Biochemist: A phenylalanine on a strand sits amid the hydrophobic site on our target, integration host factor subunit beta from Alphaproteobacteria.

The target sequence is MTKSQLIQRISELNPHLFQRDVERIVSTIFGDISSALANGRRVELRGFGAFSVKKRGARIGRNPRTGKTVHVDKKAVPFFKTGKKLREMLNRP

The starting 90-residue minibinder is SPESPEEVAREAAAQVELGRRLGDPAAILRAIAAMLRSMRPDREERRIIDLLAAGRLAEARRLAREHARREPDDEISRQLYGIFFGDDDQ

This is the structural model for those sequences.
Amino acid sequence: MTKSQLIQRISELNPHLFQRDVERIVSTIFGDISSALANGRRVELRGFGAFSVKKRGARIGRNPRTGKTVHVDKKAVPFFKTGKKLREMLNRP
Amino acid sequence: SPESPEEVAREAAAQVELGRRLGDPAAILRAIAAMLRSMRPDREERRIIDLLAAGRLAEARRLAREHARREPDDEISRQLYGIFFGDDDQ
């Protein structure tokens, strides 16, 4: 995914934001995001958490609705770990 | 073909960072929800994700805990639980 494609996608998902503001912020962080993910590293968002890709091993599980065994294939999944600041925000009364 | 996990993570990271810089917590919640939606959640998981995206955090948190008890090995269930209660890498 190119920087321009990422800017376009994020602009479409955030139609209330000015295009130039999206461009400015994405351009600032694009290199850090792309480099970290290309090297299999986490994208750290200071105080808010980290995004990564995790590989989950193949396993045999159980469908809790039917009780039948299922094979869960090995796959890569997107993953987000919340940081302290964000978790405090999510858990406010 | 669906987006790769790397593309999903990249898009979500950019959206969360955007929300952080603009002081827009609703944008942050929507970005996390969008990532989880890309993982093909079941009907109950979609309900929890929608509550999260809407900022109905107490309700989403309660249902995420209950769902994790019923579906402890489901990836989306584990991530929803981890978002509120921390990630135990077991």
């Amino acid at each position: 995914m190119t920087k321009s494609q990422l800017i376009q996608r994020i602009s479409e998902l955030n139609p209330h934001l000015f295009q130039r503001d999206v461009e400015r912020i994405v351009s600032t962080i694009f290199g850090d995001i792309s480099s970290a993910l290309a090297n299999g590293r986490r994208v750290e968002l200071r105080g808010f958490g980290a995004f990564s890709v995790k590989k989950r091993g193949a396993r045999i599980g159980r469908n809790p609705r039917t009780g039948k065994t299922v094979h869960v294939d090995k796959k890569a999944v997107p993953f987000f770990k919340t940081g302290k600041k964000l978790r405090e925000m999510l858990n406010r009364p | 073909s669906p987006e790769s996990p790397e593309e999903v993570a990249r898009e979500a990271a950019a959206q969360v960072e955007l929300g952080r810089r603009l002081g827009d917590p609703a944008a942050i919640l929507r970005a996390i929800a969008a990532m989880l939606r890309s993982m093909r959640p079941d009907r109950e998981e979609r309900r929890i994700i929608d509550l999260l995206a809407a900022g109905r955090l107490a309700e989403a948190r309660r249902l995420a805990r209950e769902h994790a008890r019923r579906e402890p090995d489901d990836e989306i269930s584990r991530q929803l639980y981890g978002i509120f209660f921390g990630d135990d890498d077991q």

Structural biologist: That is target F51, contacted by the binder's first two helices. Every structure and outcome here comes from computation, with no affinity measured.

Biochemist: What does the first trial, binder mutation A58P, do?

Structural biologist: Predicted binding is essentially unchanged, so the starting design remains the current lead. Proline can disturb a helix, but neither residue makes lasting target contact from this spot in helix 4.

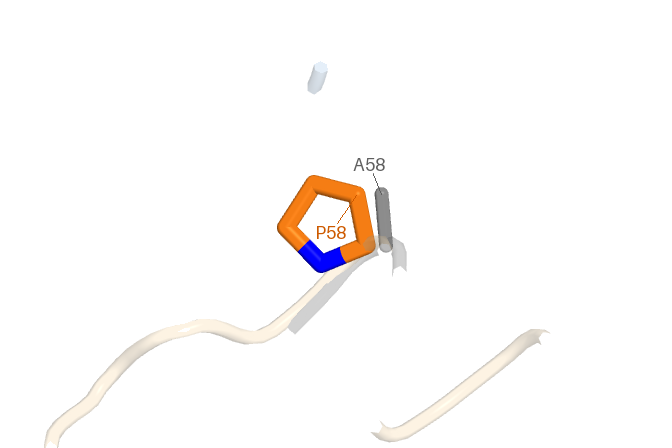
A58P is shown with the old side chain gray and the new one orange; target residues, blue in other close-ups, are too distant to appear. Only one of the repeated predictions is pictured each time, with dashes for its possible hydrogen bonds; the text follows the consensus of the predictions, so the two can differ.

Biochemist: And E11S with G82R?

Structural biologist: The pair is predicted to diminish binding. In helix 1, serine gives up a salt bridge to target R9 and packing against R9 and L13, instead hydrogen bonding to the target's M1 backbone. In helix 5, arginine reaches target F79, where glycine only grazed T82 and R87. Either mutation could be responsible.

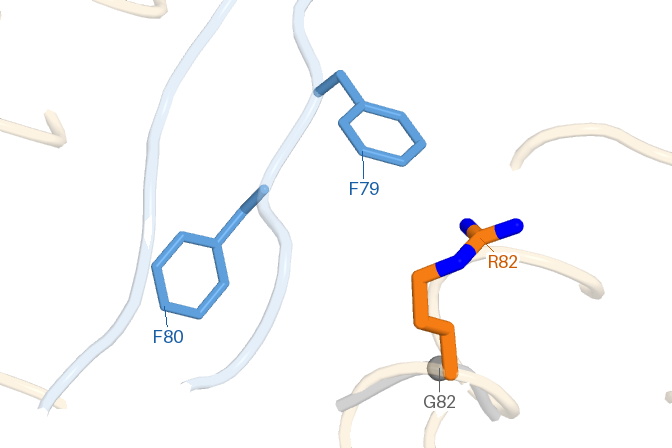
G82R is shown beside target F79 and F80.

Biochemist: How about M39W and I83N?

Structural biologist: That is a large predicted loss. Tryptophan in helix 2 keeps target V77 and P78, adding F79 and a hydrogen bond to the P78 backbone. Asparagine in helix 5 hydrogen bonds to target F80 and T82 but loses isoleucine's packing on T82. Extra polar bonds may not repay lost hydrophobic contact, though tryptophan's bulk could also matter.

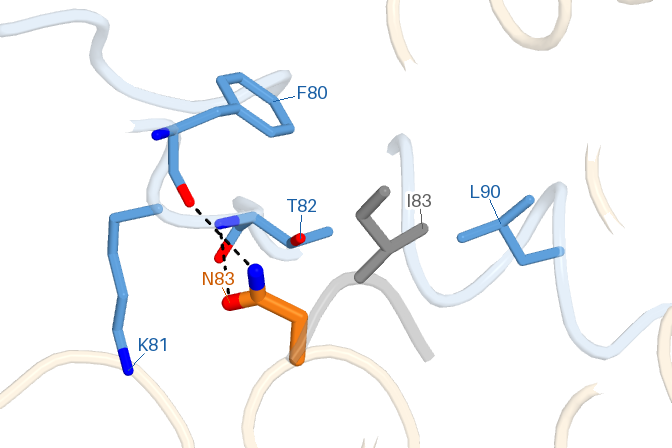
I83N appears with target F80, K81, T82 and L90.

Biochemist: What happens with R40E?

Structural biologist: It performs about the same in silico and is not kept. This loop position has no persistent target contact with either charge, which probably explains the indifference.

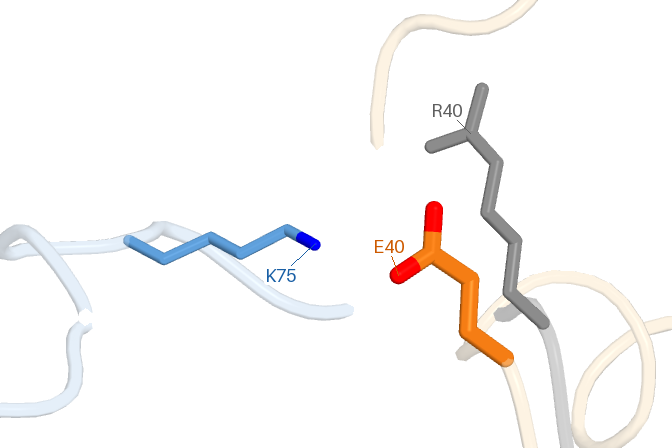
R40E is drawn with target K75.

Biochemist: What do L18K and E75K do together?

Structural biologist: The design is expected to be a much weaker binder. Lysine in helix 1 abandons target L17 and I25, while lysine in helix 5 loses the salt bridge to target R56 and only brushes V77. The binder shifts, and its P5 leaves target V53, A76 and V77. Positive charge plausibly suits neither a hydrophobic patch nor a neighboring arginine, but the effects cannot be separated.

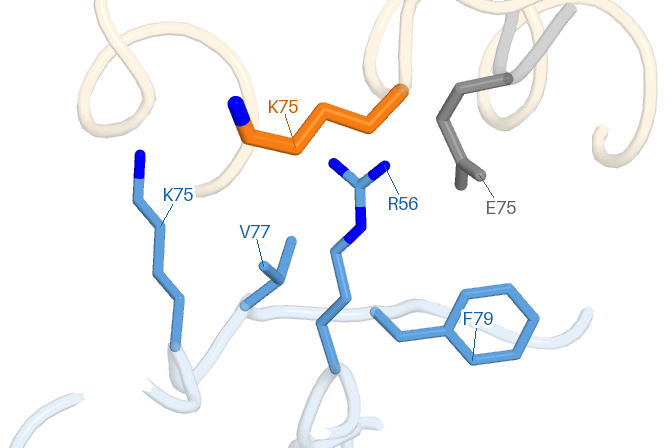
Binder E75K is shown with target R56, K75, V77 and F79.

Biochemist: And Q79E alone?

Structural biologist: It is a poorer predicted binder. This helix 5 residue still rests against target F79, but its hydrogen bond moves from the target's P78 backbone to that of F80, and binder E75 loses target V77. Glutamine can donate a hydrogen bond to a backbone carbonyl, whereas charged glutamate cannot, which may explain the cost.

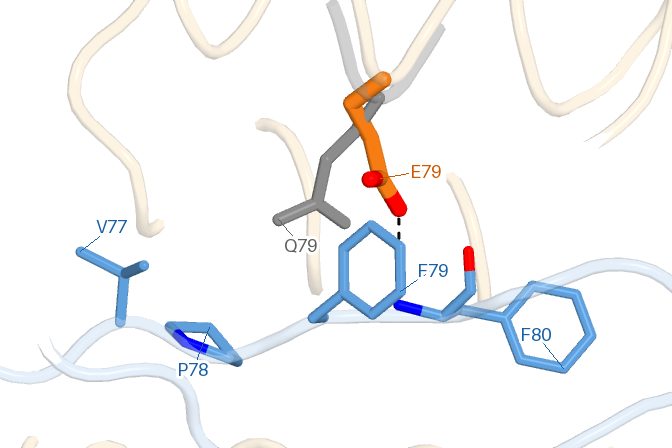
Q79E appears alongside target V77, P78, F79 and F80.

Biochemist: How does E11M fare?

Structural biologist: Predicted binding holds level, and the current lead stays. Methionine trades target R9 and L13 for M1, T2, L6 and F30. The salt bridge therefore seems replaceable, perhaps because new packing compensates, and its loss alone need not explain the earlier trial containing E11S.

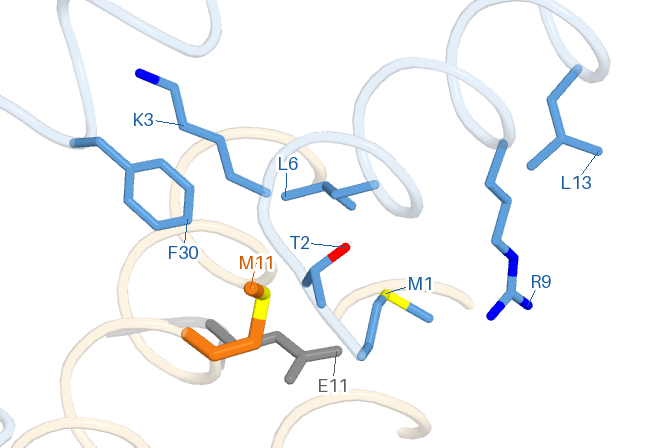
E11M is shown among target residues including M1, L6, R9 and F30.

Biochemist: What about V8W with Q15V?

Structural biologist: The pair underperforms badly in silico, yielding no reliable bound arrangement. Both sit in helix 1, where V8 lies against target P78 and Q15 skims target I10, L13 and N14. Tryptophan might crowd P78, but there are no trustworthy new contacts to support that inference.

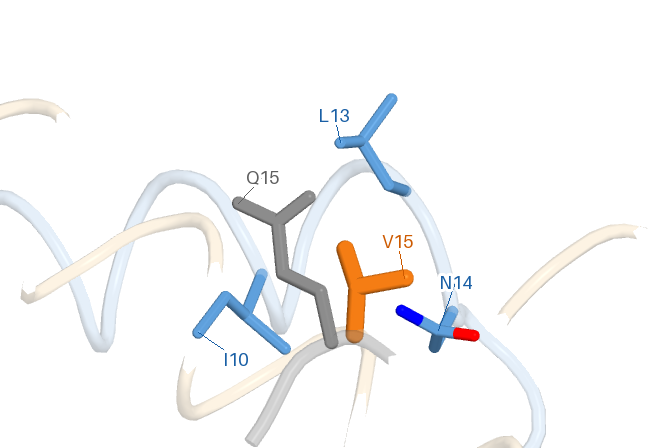
Q15V is drawn with target I10, L13 and N14.

Biochemist: What follows from A13L?

Structural biologist: A predicted loss. Leucine in helix 1 retains alanine's contacts with target I33, V43 and F51 and adds L45. The contacts do not explain the decline; possibly the helix sits too close here to accommodate leucine comfortably.

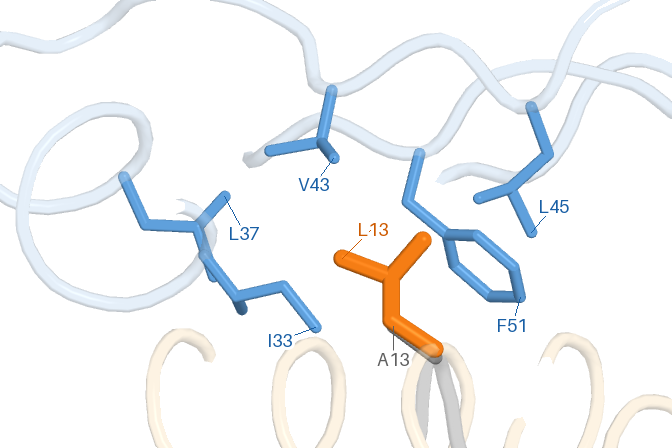
A13L appears with target I33, L37, V43, L45 and F51.

Biochemist: And P5E combined with M39G?

Structural biologist: Together they are predicted to diminish binding sharply. Glutamate at the start of helix 1 keeps target A76 and gains P78 but loses V53 and V77. Glycine in helix 2 gives up methionine's contacts with target V77 and P78. Both remove nonpolar cover from the target's strands, a plausible cost, although their shares are unknown.

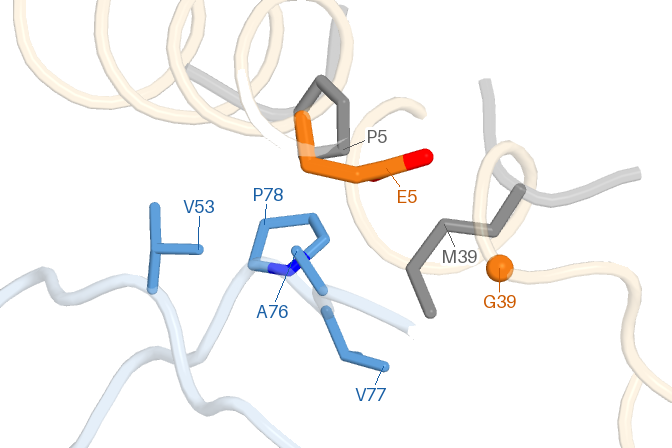
P5E and M39G are shown with target V53, A76, V77 and P78.

Biochemist: How do R21W and L52I compare with the current lead?

Structural biologist: That design is expected to be a weaker binder. Tryptophan in helix 1 touches target I25 just as arginine does, and position 52 in helix 3 remains off the interface. Elsewhere, binder A9 loses target L37 and binder I28 loses target L86. Those losses may matter, but neither can be assigned to one mutation.

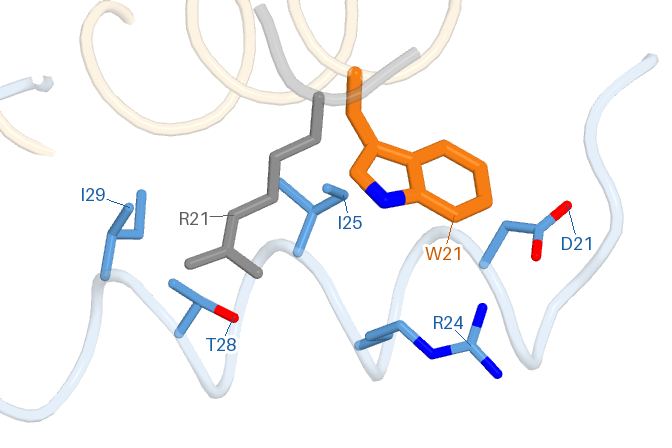
R21W is drawn with target D21, R24, I25, T28 and I29.

Biochemist: What about L18V with D89G?

Structural biologist: This is a large predicted gain, and both mutations enter the current lead. Valine in helix 1 keeps target I25 while releasing L17; loop position 89 makes no regular target contact before or after. Binder E11 now reaches target L6, binder L22 meets target D21, and binder D24 hydrogen bonds to target H16. A smaller side chain that stays hydrophobic, unlike the earlier lysine, may let its neighbors settle closer, but D89G could contribute too.

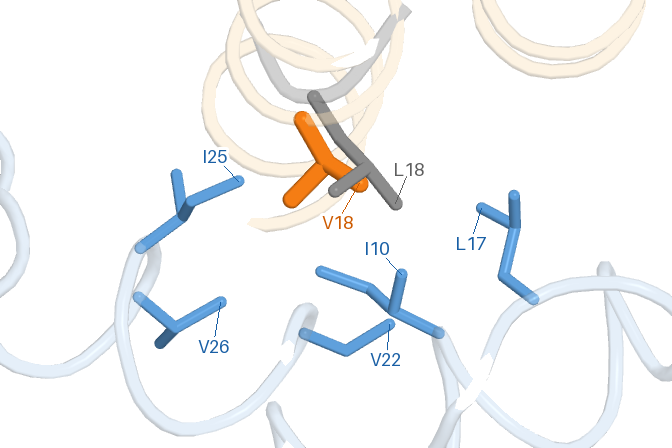
L18V appears with target I10, L17, V22, I25 and V26.

Biochemist: And A9V on that background?

Structural biologist: It is predicted to boost binding and is carried forward. This helix 1 position keeps target L37 and now also reaches F51 and P78, suggesting that valine's branches fill spare hydrophobic space. Binder R21 gains a hydrogen bond to target T28, although some packing disappears, including binder A13 against target I33.

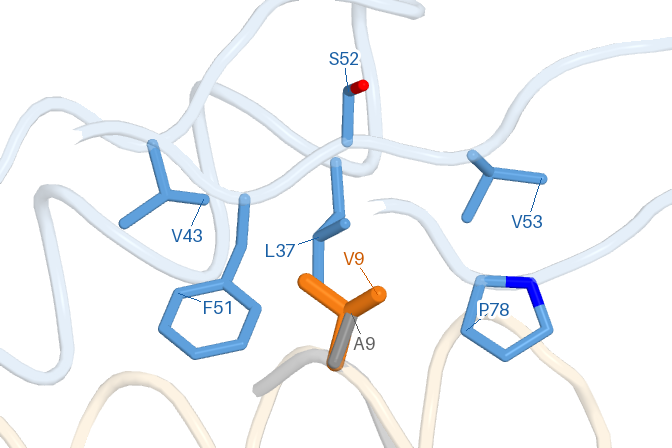
A9V is shown among target residues including L37, F51 and P78.

Biochemist: What does I32Y do?

Structural biologist: It makes a far poorer predicted binder than the current lead. Tyrosine in helix 2 keeps target F80 and adds F51 and L86. However, binder I28 loses target L86, and the backbone hydrogen bond to target T82 passes from binder I83 to G82. The larger ring may displace its neighbors or bury its hydroxyl unfavorably.

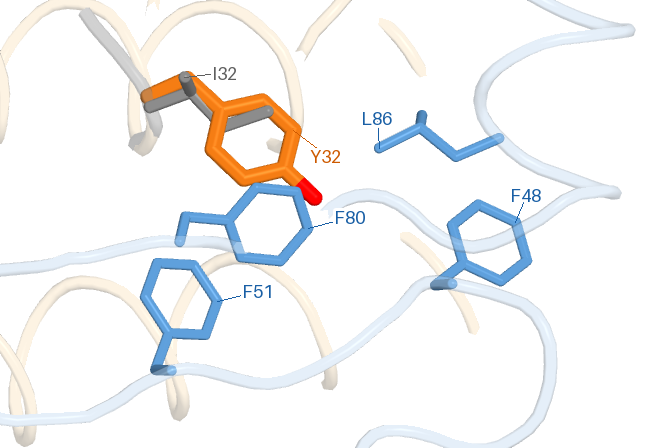
I32Y is drawn with target F48, F51, F80 and L86.

Biochemist: How about R20Q and G82Y?

Structural biologist: They underperform by a wide margin in silico. Glutamine in helix 1 retains target F48 and adds a hydrogen bond to the target's R46 backbone. Position 82 in helix 5, previously in marginal contact, forms a backbone hydrogen bond to target R87. Meanwhile binder A13 and V16 both lose target F51, and binder R10 loses its hydrogen bond to target S34. Disturbed central packing may be the cost, whichever mutation causes it.

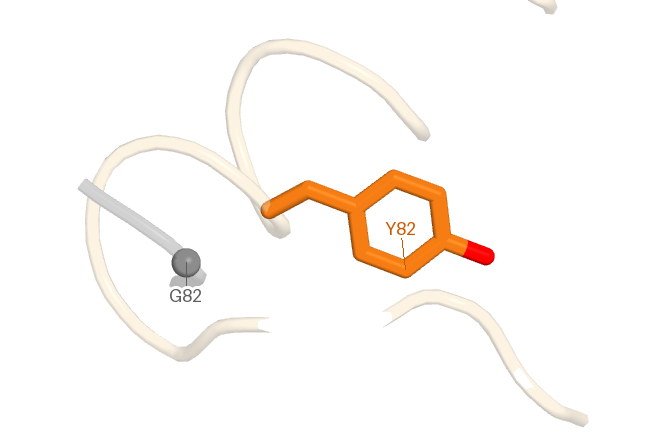
G82Y is shown with no target residue near enough to draw.

Biochemist: And G86Y?

Structural biologist: The predicted loss is large. Tyrosine in this loop leans against target R87, which glycine scarcely reaches, but binder A14, R21 and L22 lose interactions with target L6, T28 and D21, respectively. Replacing flexible glycine may alter how the whole binder sits, gaining a peripheral contact at the expense of helix 1.

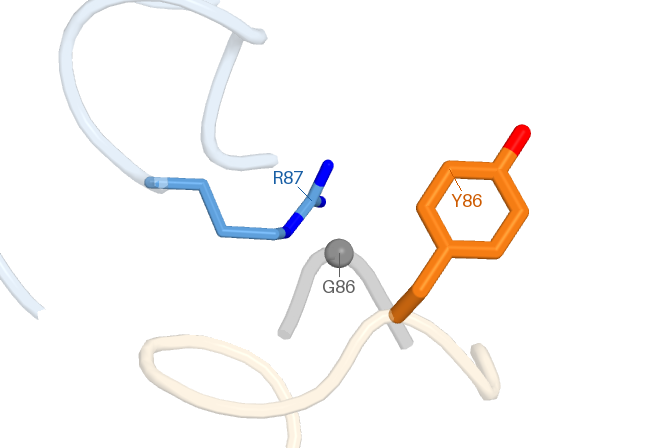
G86Y appears beside target R87.

Biochemist: Which design is best overall?

Structural biologist: The one carrying A9V, L18V and D89G. It is expected to be a much stronger binder than the start, and its interface is modelled with confidence.

Its sequence is SPESPEEVVREAAAQVEVGRRLGDPAAILRAIAAMLRSMRPDREERRIIDLLAAGRLAEARRLAREHARREPDDEISRQLYGIFFGDDGQ

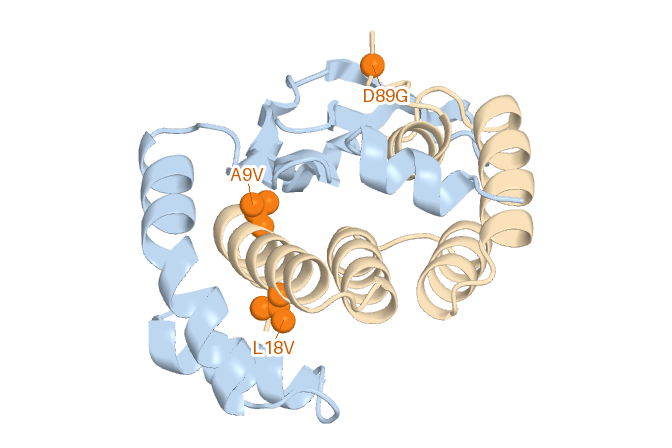
The whole final complex shows the target in pale blue and the binder in pale orange, with side chains that differ from the start as orange spheres.

Biochemist: So what does this target want from a binder?

Structural biologist: The predictions favor closely fitted hydrophobic side chains around target F51, supplied by binder V9, A12, A13, V16 and M35. Size preferences are local: valine beats alanine at binder position 9, alanine beats leucine at 13, and isoleucine beats tyrosine at 32, beside target F80. Binder V18 against target I25 is favored too, though only assessed alongside G89.

Around that center, the favored design keeps nonpolar P5, V8 and M39 on the target's strands, and I83 against target T82. Its polar anchors include Q79, hydrogen bonding to the target backbone, and acidic E75, paired with target R56. Of these, only Q79 is tested in isolation. Binder position 11 accepts glutamate or methionine.

The predictions argue against tyrosine at binder position 86, and against combinations that put lysines at 18 and 75, strip packing from 5 and 39, or add bulk at 8 or 82. An added contact seems worthwhile only when the surrounding interface still fits.